The target is the addiction module toxin RelE from Oceanicoccus sagamiensis.

Target sequence: MKKFAFVNDAAEREYKGLPVDIQDEFGKDLRRIQYGQNPELVIRHLNSLGAGVVELKINGSPAFRCVYVVKYLDTVVVLHSFTKTTNGVDRQAMKVAEQRLKELKAAL

Starting nanobody (VHH), numbered sequentially along the chain: QVQLVESGGGLVQPGGRLRLSCAASGFTFSPRQMQWYRQSPGTERELVAAISRGKKNTDYGDSVKGRFTISRDNAKTTVYLEMNSLKPEDTATYYCSAVSDMPEYWGRGTQVTVSS

Predicted structure:
Amino acid sequence: MKKFAFVNDAAEREYKGLPVDIQDEFGKDLRRIQYGQNPELVIRHLNSLGAGVVELKINGSPAFRCVYVVKYLDTVVVLHSFTKTTNGVDRQAMKVAEQRLKELKAAL
Amino acid sequence: QVQLVESGGGLVQPGGRLRLSCAASGFTFSPRQMQWYRQSPGTERELVAAISRGKKNTDYGDSVKGRFTISRDNAKTTVYLEMNSLKPEDTATYYCSAVSDMPEYWGRGTQVTVSS
């Protein structure tokens, strides 16, 4: 079973700021991933950000996203969680996730 | 050995419809997300549609929402793409993909050409 962490306090605050049912839905899949199981939510591999970087998707109005990485320290690390409200949000969210991945890698 | 074999592509007029199929073998199909990507020459592959292992979660590229429908038959190890109201902009090679931790599995693609 892999460990679980948020990359930093901001990532934790973002996640815990999501609606409780959304936290629960993402949490079920993050736990499946800790056990090496496939998620139930639709995912997207974000290979351009780095190996092992994955986005969990909950679609709807609003839609929600949770970006994590599984490559480091035998740990599922949540990088960024956000509400998707416009097309421009994905670009900003990817920059945040990328910066936090760089911070994680520098701290290894 | 893993195989993903797309079929059902072809030449169709604008406003037409096609149904793509992707037959999978050589891996455990039912626990995996299945997806369709497409690529036109000189562009990056883009997501067309994705379907979760349980079928209840789907995702679509913005340009195909409301026109395309992804589905899967776990007993036949096959994923489908129903394409309606086709436009010239839908002209591309369509690839089936199976999501795995590593590696992702990809088919060879099937050509769809929408032209009058």

Every structure and every effect on binding described here is computed, not measured.

The first design makes the substitution P31D in the binder's CDR1, where the backbone of P31 hydrogen-bonds to target N38. If P31D goes ahead, the starting nanobody is predicted to be outperformed as a binder of RelE. D31 keeps the same backbone bond, while binder E104 loses its hydrogen bond to target H45, so the contacts do not explain the gain. P31D is carried forward into the baseline, the best design so far, on which each new design is built.

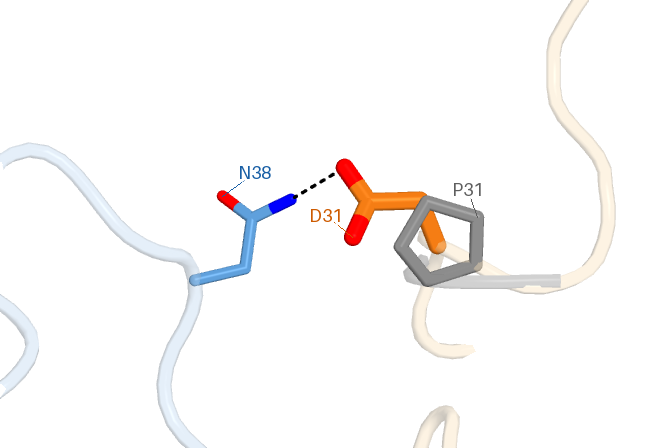
P31D beside target N38, with the old side chain in gray, the new one in orange and the target in blue. Each close-up shows one of several predicted models, with close polar atoms joined by dashes; the discussion ignores those that don't recur across predictions.

The next change is S52H in CDR2, where the serine lightly brushes target E40, L41 and V42. The predicted outcome for binding is a steep decline. The nanobody can no longer be placed on the target with confidence, so there are no new contacts to read. An imidazole ring may need more room than this spot offers, and S52 stays.

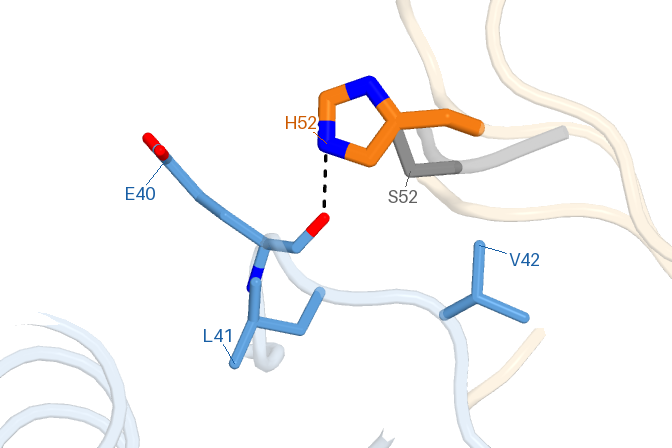
S52H with target E40, L41 and V42.

R53L replaces a CDR2 arginine that lies against target E40, forms a salt bridge with it and hydrogen-bonds to the backbone of target N38 and P39. The arginine also sits near the like charge of target R32. With R53L in place, the target is expected to be engaged less well than by the baseline. Leucine rests against N38 and E40 but makes none of the polar bonds. These are probably worth more than any relief from repulsion by R32, and R53 is kept.

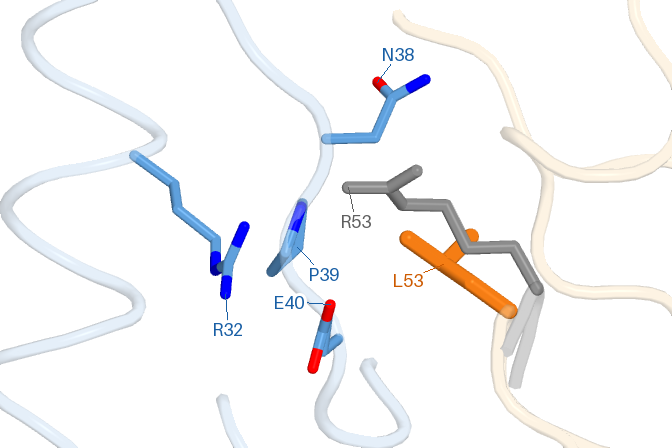
R53L with target R32, N38, P39 and E40.

N57F and D59E come together in CDR2. Binder N57 hydrogen-bonds to the backbone of target E40 and contacts target L41, while binder D59 has a salt bridge to target K57 and a hydrogen bond to target N59. If both go ahead, the baseline is predicted to remain the better binder. F57 lies against E40 and L41, and E59 leans on K57 and keeps the salt bridge, but both hydrogen bonds are gone. The added packing apparently fails to replace them, though this design alone cannot divide the cost between the substitutions. Neither is adopted.

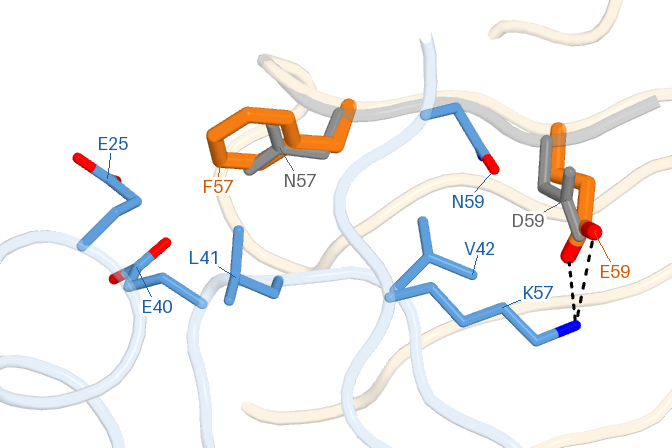
N57F and D59E among target residues including E40, L41, K57 and N59.

D31M changes the CDR1 aspartate whose backbone bonds to target N38. The computed result is a decline in binding. Methionine makes the same backbone bond, as proline did, so that contact cannot account for the differences among the three. A short, polar side chain may simply suit the surroundings of N38 better than a nonpolar one. The baseline keeps D31.

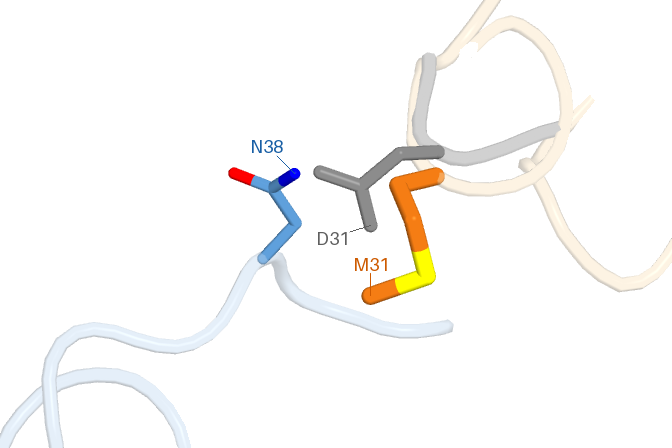
D31M next to target N38.

S52R puts a long, positively charged side chain in place of the CDR2 serine that grazes target E40, L41 and V42. With S52R in place, modelled engagement of the target is far worse than the baseline's. No reliable complex emerges. Arginine could in principle pair with E40, but as with histidine, its bulk is a plausible obstacle. The substitution is dropped.

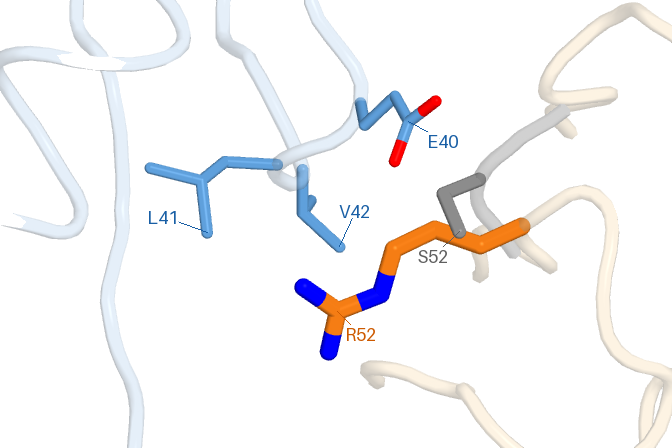
S52R alongside target E40, L41 and V42.

R53S and N57Y alter two CDR2 residues that meet the same target loop. Binder R53 pairs with the charge of target E40 and bonds to the backbone of N38 and P39, while binder N57 bonds to the E40 backbone and rests on L41. If this pair goes ahead, the baseline is expected to be the better binder by a wide margin. The model finds no convincing bound arrangement. Serine cannot form the salt bridge and tyrosine is unlikely to reproduce asparagine's bonding geometry, so the loop may lose two anchors at once. Both original residues stay.

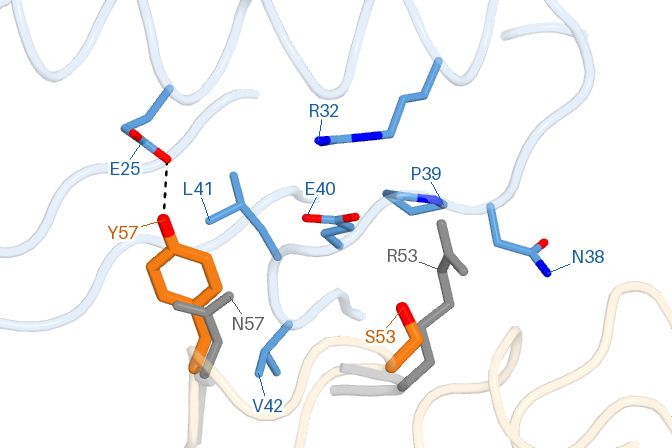
R53S and N57Y with target residues including R32, N38, P39, E40 and L41.

In CDR3, V99L enlarges a valine that sits against target I43, a strand residue. The predicted effect on binding is a decline. Leucine still meets I43 and also reaches target H45, so lost contact is not the explanation. The shorter, β-branched valine may fit the strand or support CDR3 better, and it is retained.

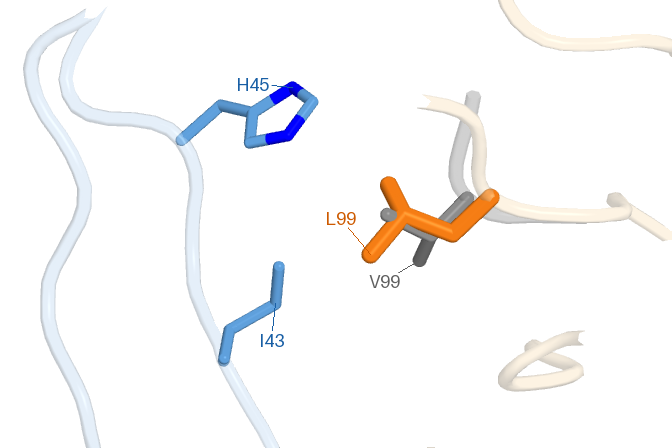
V99L with target I43 and H45.

S52D introduces a carboxylate at the CDR2 serine that skims target E40, L41 and V42. With S52D in place, the target is predicted to be engaged far less well than by the baseline. The binder's placement is too uncertain to assign contacts. Repulsion from E40 could contribute, but histidine and arginine fare badly too. The simpler inference is that all three are too large for the position, which remains serine.

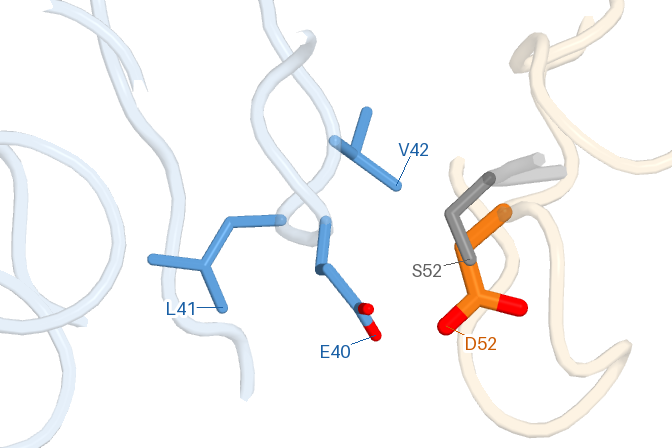
S52D near target E40, L41 and V42.

Q33P in CDR1 is combined with G54T in CDR2. Binder Q33 lies against target V42 and hydrogen-bonds to the backbone of target I43, while binder G54 only just reaches target E40. If the two go ahead, the baseline is computed to be much the better binder. No dependable pose results. Proline cannot supply glutamine's side-chain hydrogen bond, and threonine may strain a turn that relies on glycine's flexibility. Either could be responsible, and neither is kept.

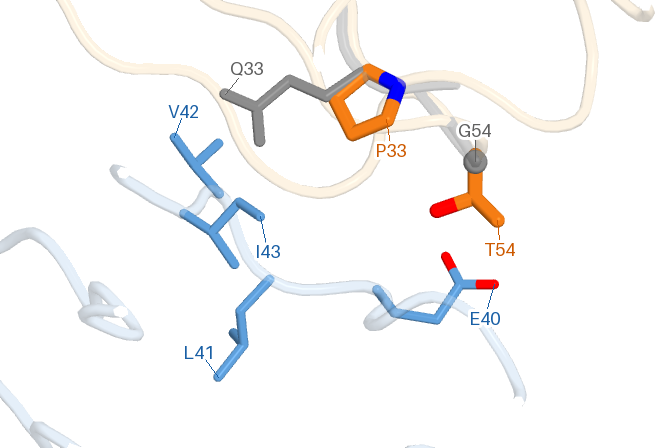
Q33P and G54T, with the two designs superimposed, beside target E40, L41, V42 and I43.

Two changes are made to CDR2, G54E and D59N. The glycine is in glancing contact with target E40, and the aspartate has a salt bridge to target K57 and a hydrogen bond to target N59. The modelled outcome is a large decline in binding. The complex is too uncertain to inspect, but the chemistry suggests two problems: G54E puts an acid near E40, and D59N removes the charge that pairs with K57. Their effects cannot be separated, and the baseline stands.

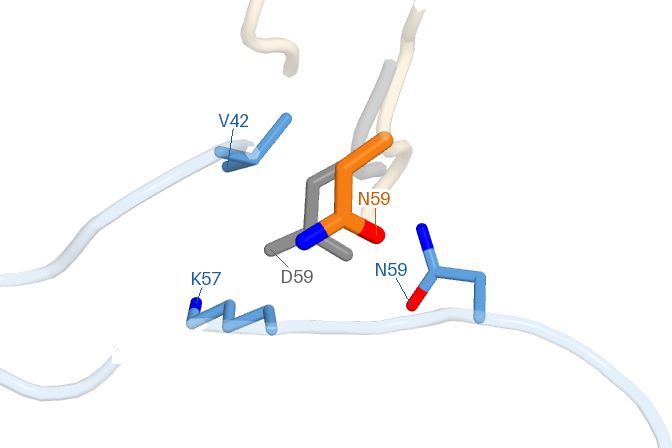
D59N with target V42, K57 and N59.

R53N and G54K shift a positive charge one place along CDR2. It leaves the arginine that bonds to target N38, P39 and E40 and replaces the glycine at the fringe of E40. With both in place, predicted engagement is far poorer than the baseline's. The model cannot settle on a trustworthy pose. A nearby lysine seems unable to stand in for the arginine, although losing the glycine may be harmful in itself. The pair is set aside.

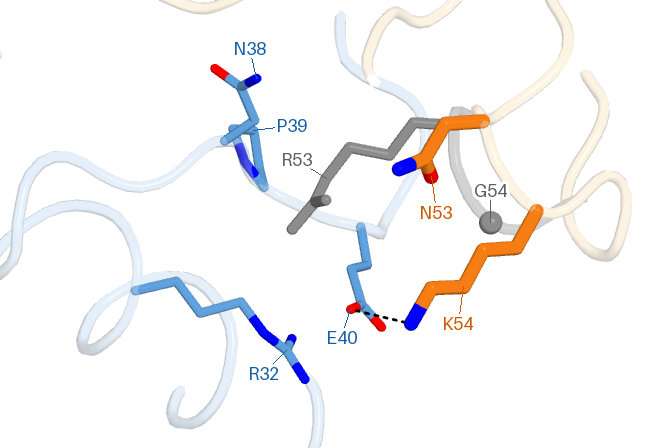
R53N and G54K with target R32, N38, P39 and E40.

P103E replaces a CDR3 proline that has no consistent contact with the target. If P103E goes ahead, the baseline is expected to be outperformed. E103 itself only brushes target H45, but its neighbors gain contacts: binder V99 and E104 both settle against H45, and E104 hydrogen-bonds to target N47. The benefit is probably indirect, with removal of the proline ring letting CDR3 lie more closely along the target. P103E joins P31D in the baseline.

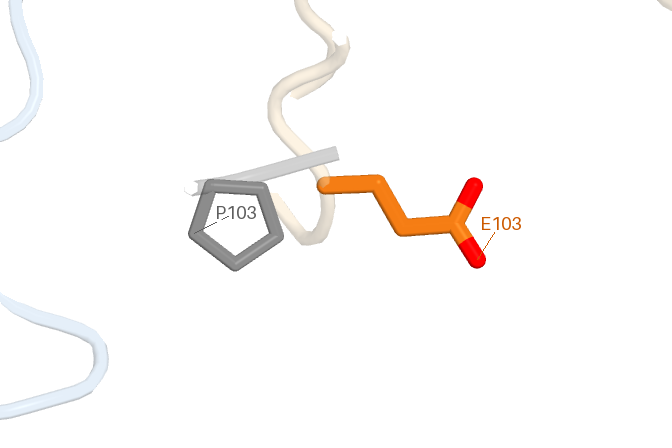
P103E, with the two designs superimposed and no target residue near enough to be drawn.

A50V enlarges a CDR2 alanine that makes only faint contact with target V42. The predicted outcome for binding is a decline. Valine does pack against V42, but binder N57 loses its packing with target L41, binder T58 its backbone hydrogen bond to target N59, and binder V99 its packing with target H45. The extra bulk may act as a wedge, gaining a local contact while easing the surfaces apart elsewhere. A50 is kept.

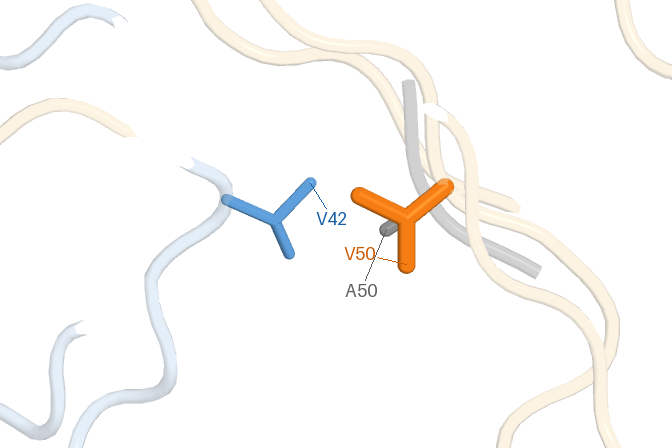
A50V beside target V42.

D101N and E103D are made together in CDR3. Binder D101 lies loosely among target I33, N38, P39, I43, H45, V54 and Y68, and binder E103 grazes H45. With these substitutions in place, the target is predicted to be engaged better than by the baseline. N101 packs against I33 in a target helix, hydrogen-bonds to Y68 and bonds through its backbone to N38. D103 still only grazes H45, and binder V99 loses its packing there. A neutral amide is plausibly easier to bury than a carboxylate in the largely nonpolar surroundings of position 101, but neither substitution is tested alone. Both are carried forward.

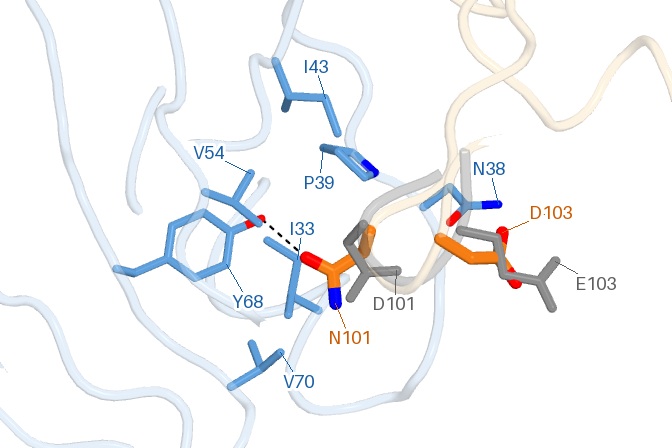
D101N and E103D with target residues including I33, N38, I43, V54 and Y68.

D59E, now on its own, lengthens the CDR2 aspartate that forms a salt bridge with target K57 and a hydrogen bond with target N59. If it goes ahead, the baseline is expected to be roughly matched as a binder. Glutamate keeps the salt bridge and adds packing against K57, which may offset its losses: neither it nor binder T58 bonds to target N59, and binder Q33 no longer rests on target I43. This points to N57F as the likelier liability in the earlier pairing, although the baseline has changed since then. D59 is retained.

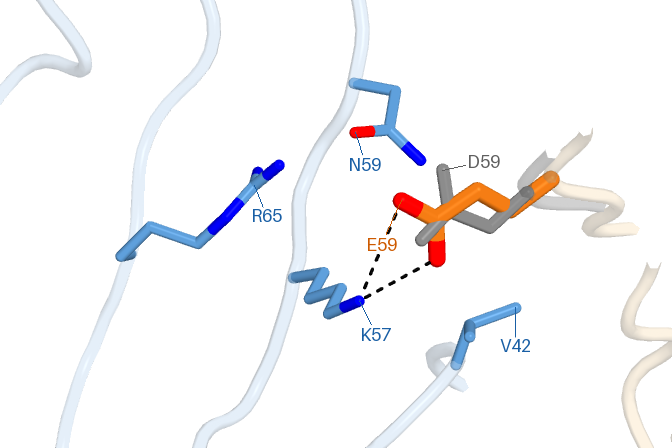
D59E with target V42, K57, N59 and R65.

The best design overall carries P31D, D101N and P103D, the last reached by way of P103E. It is predicted to bind far better than the starting nanobody, and its interface is modelled with confidence.

Final sequence: QVQLVESGGGLVQPGGRLRLSCAASGFTFSDRQMQWYRQSPGTERELVAAISRGKKNTDYGDSVKGRFTISRDNAKTTVYLEMNSLKPEDTATYYCSAVSNMDEYWGRGTQVTVSS

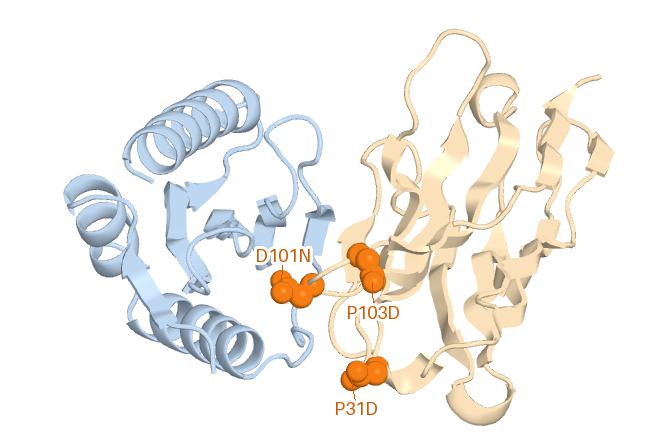
The final complex, with the target in pale blue, the binder in pale orange and the side chains that differ from the start as orange spheres.

The predictions favor a binder that follows target residues N38 to H45 with well-placed polar groups. Binder R53 supplies a long, positive side chain for target E40 and the N38 backbone, while the amides of binder N57 and Q33 bond to the backbone of target E40 and I43. Aspartate is preferred over proline or methionine at binder position 31, and in the final model both its side chain and its backbone bond to target N38. At binder position 59, either acid serves to pair with target K57.

In CDR3, the favored combination has V99 against target I43, a neutral N101 by target I33 and Y68, and an acidic residue in place of proline at 103. In that arrangement the backbone of binder S100 bonds to target H45, and binder E104 reaches both H45 and target N47.

The predictions disfavor extra bulk at binder A50, V99 and above all S52, as well as trading the polar bonds of CDR2 for hydrophobic packing. Binder Q33, G54 and N57 are also safest left alone, though each is changed only alongside another substitution. Where a small CDR2 residue makes only light contact with this target, there may be no room to fill.